# Designing a nanobody against 5-carboxymethyl-2-hydroxymuconate isomerase

The target is 5-carboxymethyl-2-hydroxymuconate isomerase from Alphaproteobacteria: MPQADLYVTADQNIPGAEMLAAIEDVIAGFDSGAGACKGRLHVIEVYHHSHVLLRLSMLPKDYRDGDYAKELGKRLAEAIRPCGVSPCAMGVNITFDLVNYTSTPL

The starting nanobody, numbered sequentially along its chain: QWQLVESGGGLVQAGGSLRLSCTASGFTFSNYMFGWYRQTAGNEREWVAFIFIDGFALYADSVKGRFTISRDNAKNTVYLQMNSLKPEDTAVYYCAASEPGSDKYSWGQGTPVTVSS

Predicted complex (target, then binder):
């Protein structure tokens, strides 16, 4: 159950729902064991540099190591395309810290 | 109805090579990710290699450069090519299938590998 937080500075235009769906598709296409990704967009009003940051939290698995994170991060960085002020930095930070996670349907 | 059957294990001298095979049946092979694990007596299973649907592969540090995982979707088979074998590679080797959308594995029965010095 990956958790995706996409932070975008206000000087960038990004189609939120479409971009979150693309992030989910990249994760699921890479790792079919990932399950449904829940994504959310945060528009950042106060910042010093134009940027986009994806923070992705995943369950740890034996094969989800540093090389895994590097390859998935590369694929995600290729898929995320804002429109707006240039230059704009793009970062992807993947952690495997979703160890104490409870999910309940409502 | 699913099955994973490992083969290709045996006795080999240090520095030698073996190719393990894992043939899958009872599910759509091309939709699964696969891994190789190994286990010595009294220890937990240790991850060795993993292969994704598109053929991207990952390896444990202890086998990088010596082992190669591959898949042949037409033959429903995953391979582990083991080169430059060391006595510490001695273990029972297990094939694992990662179920889509699940944190569960389906396991084979294992194939023993012994590397003599």
């Amino acid at each position: 159950m990956p958790q995706a937080d996409l932070y975008v500075t206000a000087d960038q235009n990004i189609p939120g729902a479409e971009m979150l769906a693309a992030i989910e598709d990249v994760i699921a296409g890479f790792d079919s064991g990932a399950g449904a990704c829940k994504g959310r967009l945060h528009v950042i009003e106060v910042y010093h540099h134009s940027h986009v940051l994806l923070r992705l939290s995943m369950l740890p698995k034996d094969y989800r190591d540093g090389d895994y994170a590097k390859e998935l991060g590369k694929r995600l960085a290729e898929a995320i395309r804002p429109c707006g002020v240039s230059p704009c930095a793009m970062g992807v930070n993947i952690t495997f810290d979703l160890v104490n996670y409870t999910s309940t349907p409502l | 109805q699913w099955q994973l059957v490992e083969s290709g294990g045996g006795l080999v001298q240090a520095g030698g090579s073996l190719r393990l095979s894992c043939t899958a049946s009872g599910f759509t092979f091309s939709n699964y990710m696969f891994g190789w694990y190994r286990q010595t007596a009294g220890n937990e299973r240790e991850w060795v290699a993993f292969i994704f649907i598109d053929g991207f592969a990952l390896y444990a540090d202890s086998v990088k450069g010596r082992f190669t995982i591959s898949r042949d979707n037409a033959k429903n088979t995953v391979y582990l090519q083991m080169n430059s074998l060391k006595p510490e590679d001695t273990a029972v080797y297990y094939c694992a299938a990662s179920e889509p959308g699940s944190d569960k594995y389906s396991w084979g029965q294992g194939t023993p590998v012994t590397v003599s010095s």

All structures and binding outcomes here are computed predictions, not measurements.

## CDR2 and neighbouring CDR1

Q: Is L58→I in the binder's CDR2 worth making?

A: Probably not; binding is predicted to fall. L58 rests against target D67 and Y68, while isoleucine keeps Y68 and trades D67 for Y63. The two side chains are the same size, so branching nearer the backbone may fit less well. The starting design remains the parent sequence, the best so far, on which each new design is built.

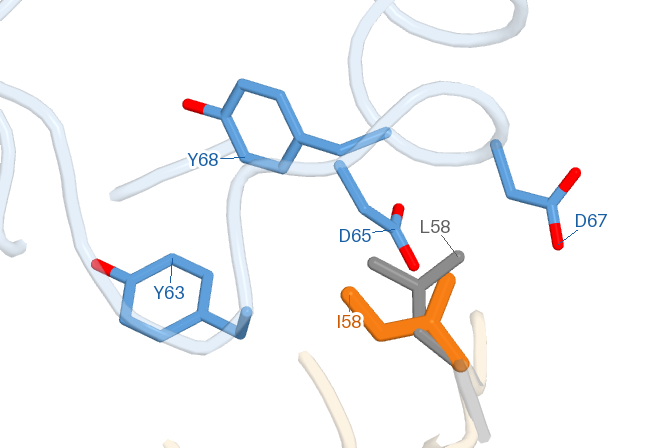
Binder L58→I, with the old side chain gray, the new one orange, and target Y63, D65, D67 and Y68 blue. Only one of the repeated predictions is pictured each time, with dashes for its possible hydrogen bonds; some don't hold up in repeat predictions, and the text doesn't count them.

Q: Would M33→D, F56→N and L58→F together be a gain or a loss for binding?

A: A large predicted loss. In CDR1, M33 lies against target D31; aspartate hydrogen-bonds to target S32 but puts a negative charge beside that of D31. N56 only grazes target F30 and R75, where F56 covers F30 and E71. F58 keeps the leucine's partners and adds target F30. Repulsion and lost packing are both plausible causes.

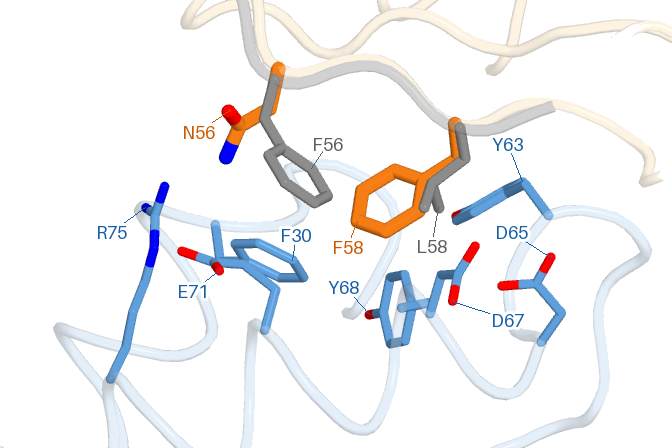
L58→F and F56→N near target F30, D67, Y68, E71 and R75.

Q: What does M33→P do to the strength of the complex?

A: It weakens the modelled complex. Proline gives up methionine's packing and merely brushes target D31, S32 and G33. Binder G101 loses its backbone hydrogen bond to target S32. New bonds, from binder N31 to target S32 and from binder S98 to target K61 and Y63, apparently do not compensate.

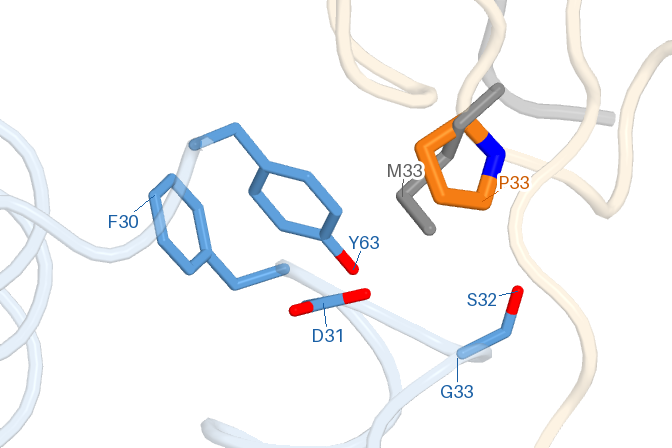
M33→P beside target D31, S32 and G33.

Q: Would a design with D54→G, F56→W and L58→W be a stronger or a weaker candidate?

A: Far weaker, the prediction suggests. In the parent sequence, D54 forms a salt bridge with target R75, while F56 and L58 cover target F30, E71, D67 and Y68. Glycine removes the charge and two tryptophans may crowd this surface, but the complex cannot be modelled reliably enough to tell.

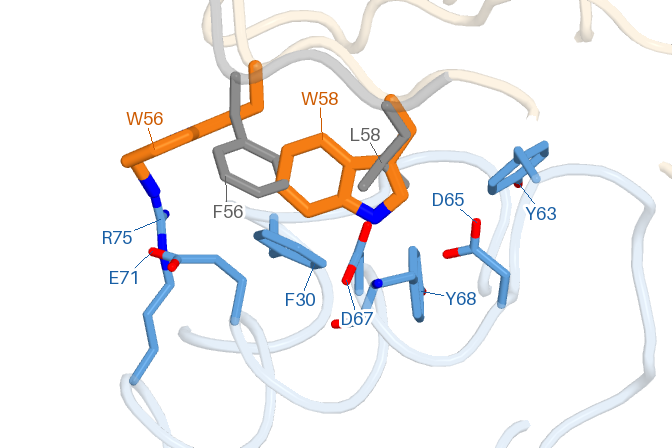
L58→W and F56→W with target F30, D67, Y68, E71 and R75.

Q: Does the F56→V design bind more tightly than the parent sequence?

A: No, it is predicted to bind much less tightly. The phenylalanine ring lies against target F30 and E71, whereas valine scarcely reaches F30 and R75. As the only mutation, it suggests that a hydrophobic side chain here also needs length and surface area.

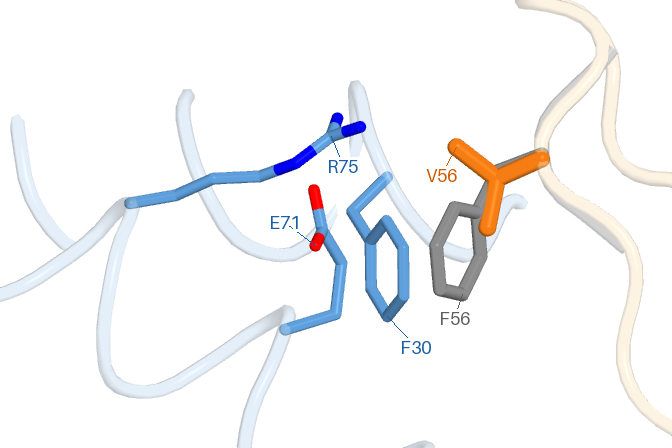
F56→V beside target F30, E71 and R75.

Q: Evaluate M33→K, F50→L and F56→Y together: better binder, worse binder, or equivalent?

A: A much worse binder, by prediction. K33 replaces packing against target D31 with a salt bridge and hydrogen-bonds to target Y63. L50 still meets target Y63, and Y56 still meets target F30 and E71. These reasonable-looking contacts do not explain the loss, and no single mutation can be blamed.

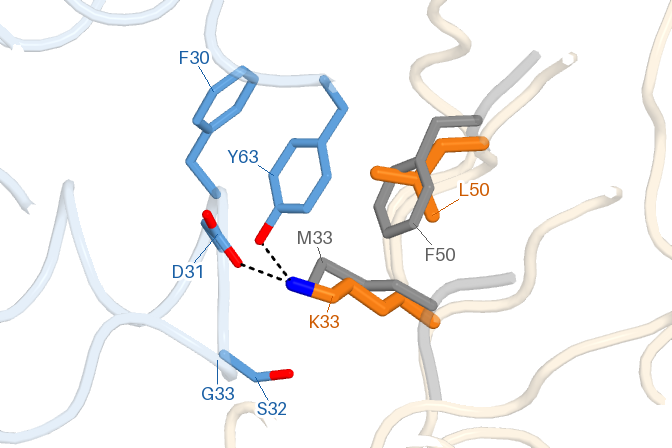
M33→K and F50→L near target D31 and Y63.

Q: Are N31→F, F52→Y and Y59→T worth making together?

A: Probably not; predicted binding falls sharply, and no dependable arrangement of the complex emerges. In the parent sequence, N31 and Y59 only skim target S32 and D65, respectively, while F52 nestles among target F30, D31, Y63 and Y68. That makes position 52 a suspect, though this design does not isolate it.

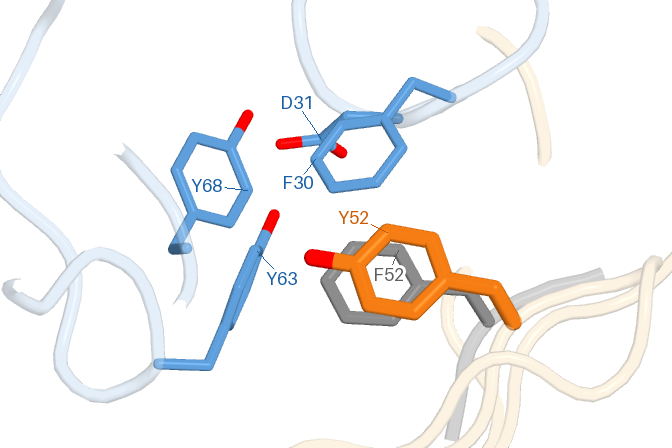
F52→Y among target F30, D31, Y63 and Y68.

Q: Would Y59→F be a gain or a loss?

A: Neither; predicted binding is about the same. With or without its hydroxyl, this CDR2 ring hardly touches target D65, so the hydroxyl probably contributes little. The parent sequence keeps Y59.

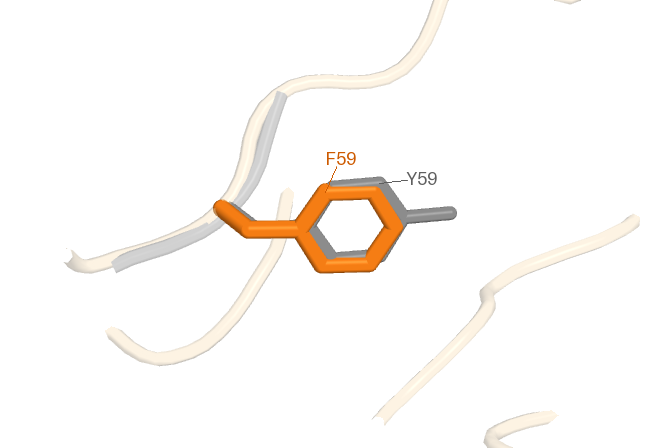
Y59→F, with no target residue near enough to draw.

## Around target S32 and R75

Q: What do M33→T, G101→N and Y105→D do to the strength of the complex?

A: They are predicted to strengthen it, and this design becomes the parent sequence. Where methionine simply leans on target D31, T33 hydrogen-bonds to D31 and S32, with further bonds to S32 involving the backbone on each side. A short hydroxyl side chain seems well suited to this polar patch.

In CDR3, N101 loses glycine's backbone bond to target S32 and finds no steady partner, while position 105 swaps a faint contact with target Y63 for one with K61. Elsewhere, binder Y32 settles against target S32 and binder I53 against target G29. Framework W47 gains a hydrogen bond to the backbone of target D62 as binder Y37 loses its bond to that residue. The credit belongs to the three mutations as a set.

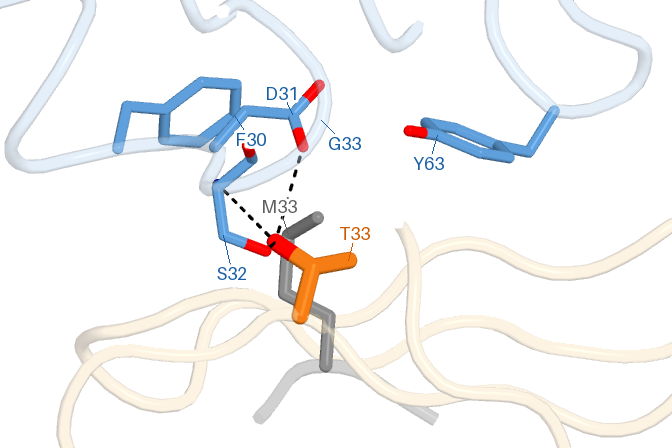
M33→T beside target F30, D31, S32 and G33.

Q: Would T33→S make a stronger or a weaker candidate?

A: Neither; it seems equivalent in the model. Serine makes the same hydrogen bonds to target D31 and S32, suggesting that the hydroxyl matters more than threonine's methyl. Binder P100 gains a backbone bond to target K61, while binder W47 and S98 lose bonds. T33 stays.

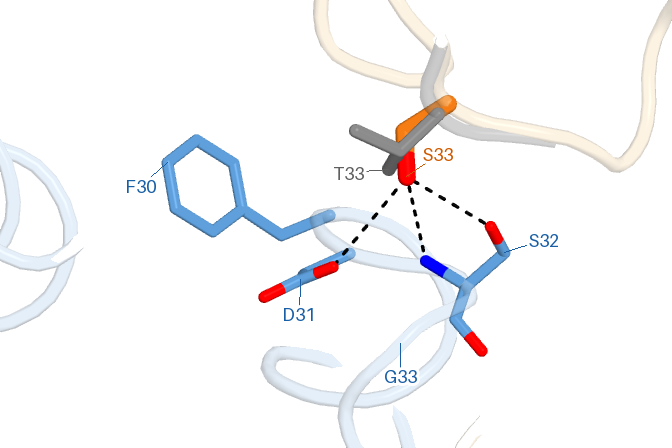
T33→S beside target D31 and S32.

Q: Does the D54→E design bind more tightly than the parent sequence?

A: No, less tightly, according to the prediction. Glutamate preserves the salt bridge from CDR2 to target R75, and binder D105 even gains one with target K61. The contacts leave the loss unexplained, although a longer, more flexible side chain may cost more to hold in place.

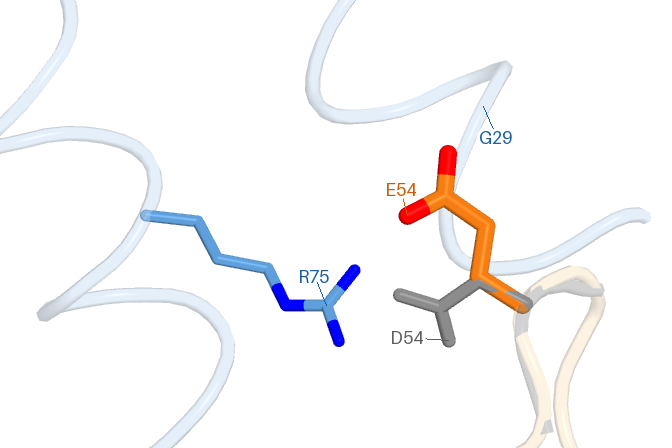
D54→E near target G29 and R75.

Q: Evaluate T33→D: better binder, worse binder, or equivalent?

A: A worse binder is expected. Aspartate keeps a hydrogen bond to target S32, but it faces target D31 with a like charge where threonine offers a hydrogen bond. Binder Y32 and I53 also lose their packing against target S32 and G29, respectively. Repulsion probably unsettles the patch.

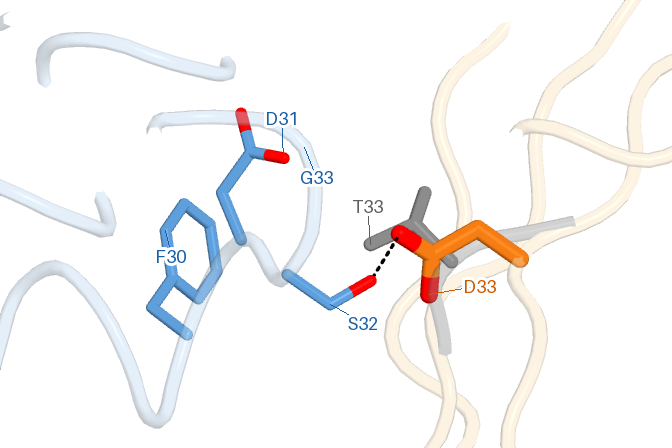
T33→D beside target D31 and S32.

## CDR3 and the adjoining loops

Q: Is it worth combining I53→K, L58→V and E99→W?

A: Probably not; a steep fall in binding is predicted. In CDR2, I53 lies along target G29 through S32 and bonds backbone to backbone with F30. Lysine retains only the G29 packing and bonds to the backbone of target A28, while binder T33 loses its bond to target D31. V58 keeps the leucine's partners and adds target Y63, and W99 preserves a backbone bond to target K61. The disruption around position 53 is a plausible but unisolated cause.

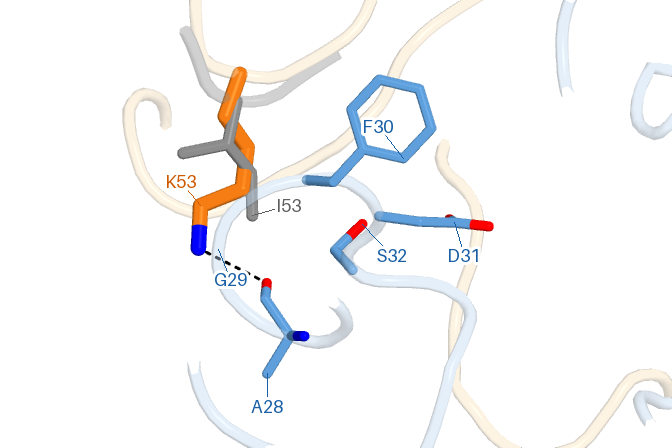
I53→K along target A28, G29, F30, D31 and S32.

Q: Would S98→F in CDR3 be a gain or a loss?

A: A large computed loss. Phenylalanine keeps the backbone bond to target S32 and still touches target Y63, but it cannot make serine's hydrogen bonds to target K61 and Y63. Binder T33 also loses bonds to target D31 and the S32 backbone, so the bulky ring may disturb its neighbours.

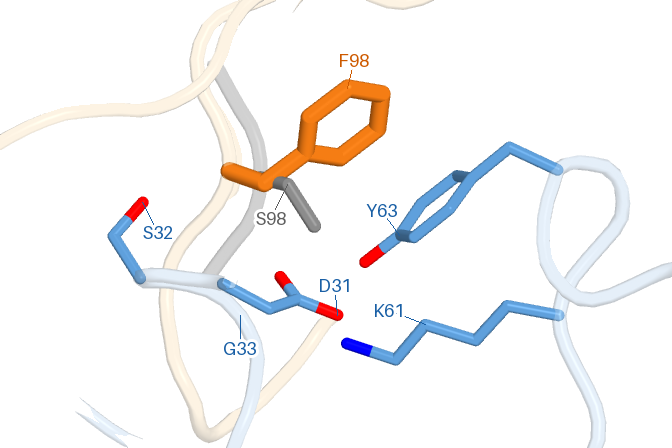
S98→F near target S32, K61 and Y63.

Q: What do T33→N, E99→R and P100→S do to the strength of the complex?

A: They weaken it greatly in the model. N33 loses threonine's hydrogen bonds to target D31 and S32. R99 loses the backbone bond to target K61, perhaps because the two positive side chains avoid each other. S100 exchanges proline's contact with target G35 for packing against G33 and bonds to the S32 backbone, apparently too little to offset the losses.

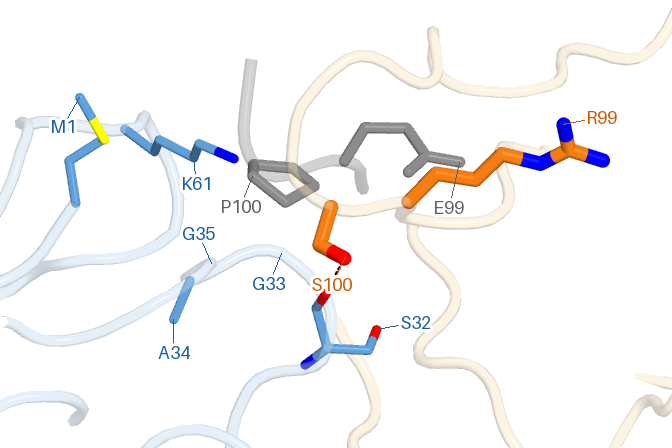
P100→S and E99→R near target S32, G33, G35 and K61.

## Around target Y63 and F30

Q: Would F50→V make a stronger or a weaker candidate?

A: Stronger, the prediction suggests, and V50 joins the parent sequence. This CDR2 position still rests against target Y63. Binder P100 gains packing against target M1 and A34 and a backbone bond to K61, although binder W47 loses its bond to target D62. The smaller side chain may let CDR3 settle closer.

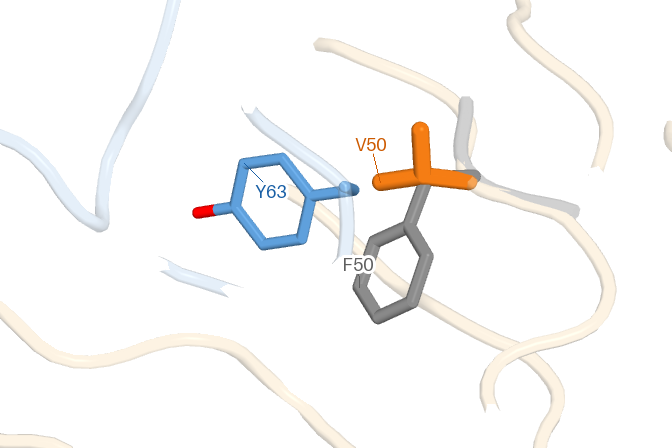
F50→V beside target Y63.

Q: Does F52→Y alone give tighter binding than the parent sequence?

A: No, predicted binding is far weaker, and the binder cannot be placed with confidence. The only addition is a hydroxyl, on a ring surrounded by target F30, D31, Y63 and Y68. That site may lack the room or a hydrogen-bond partner for it, consistent with the earlier design containing Y52.

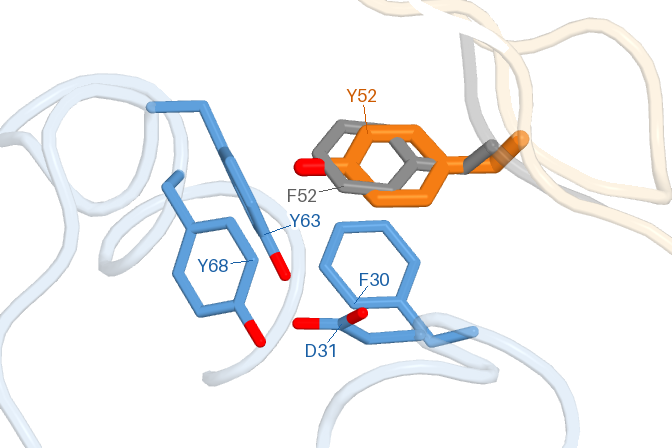
F52→Y with target F30, D31, Y63 and Y68.

Q: Evaluate F56→D: better binder, worse binder, or equivalent?

A: A much worse binder is predicted. Aspartate gains a salt bridge to target R75, but it gives up the ring's packing against target F30 and E71 and brings a like charge near E71. Binder P100 also loses its contacts with target M1 and K61. The salt bridge seems a poor substitute for the ring.

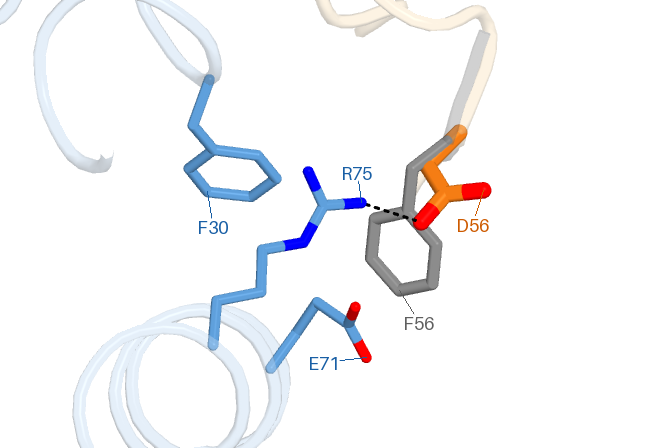
F56→D near target F30, E71 and R75.

Q: Are T33→L, F56→L and S98→I worth making together?

A: Probably not; binding is expected to drop sharply. L33 touches target D31, S32 and Y63, and I98 touches target Y63, but both positions lose their hydrogen bonds. L56 still meets target F30 and E71, while binder I53 loses its backbone bond to F30. Nonpolar contact probably cannot replace the polar network, though the mutations' effects are not separated.

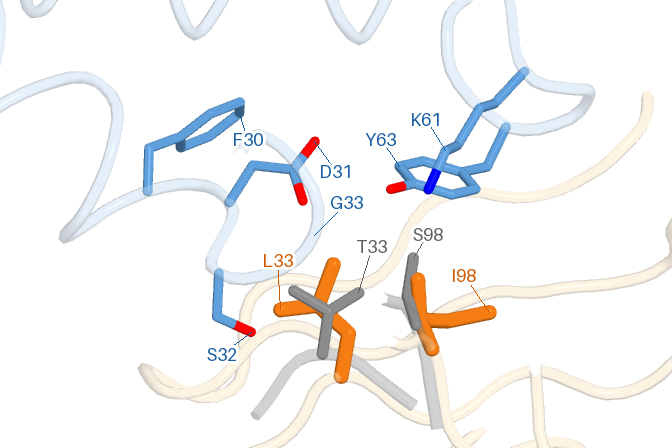
T33→L and S98→I near target D31, S32, K61 and Y63.

## The whole interface

The best design carries M33→T, F50→V, G101→N and Y105→D: QWQLVESGGGLVQAGGSLRLSCTASGFTFSNYTFGWYRQTAGNEREWVAVIFIDGFALYADSVKGRFTISRDNAKNTVYLQMNSLKPEDTAVYYCAASEPNSDKDSWGQGTPVTVSS

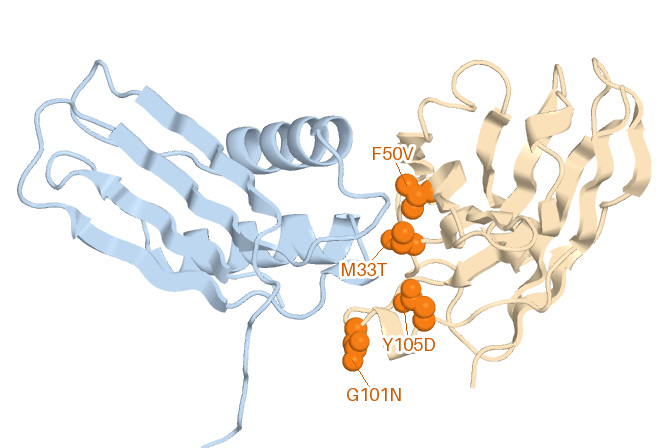
The final complex, with the target pale blue, the binder pale orange and the side chains that differ from the start as orange spheres.

This design has a confidently modelled interface and is predicted to bind far better than the starting nanobody.

Against target D31, S32 and Y63, the predictions favor small hydroxyl side chains: threonine or serine at binder position 33 and serine at 98. Around target F30 and Y68, they favor hydrophobic packing from binder F52, F56 and L58, and probably I53. Valine is preferred to phenylalanine at binder position 50. Binder D54 and K64 supply opposite charges for target R75 and D67, binder W47 covers target D62 and Y63, and the backbones of binder E99 and P100 hold target K61.

The predictions argue against aspartate or proline at binder position 33, tyrosine at 52, glutamate at 54, a short or acidic side chain at 56, isoleucine at 58 and a bulky ring at 98. They give no support to trading close packing for a new salt bridge.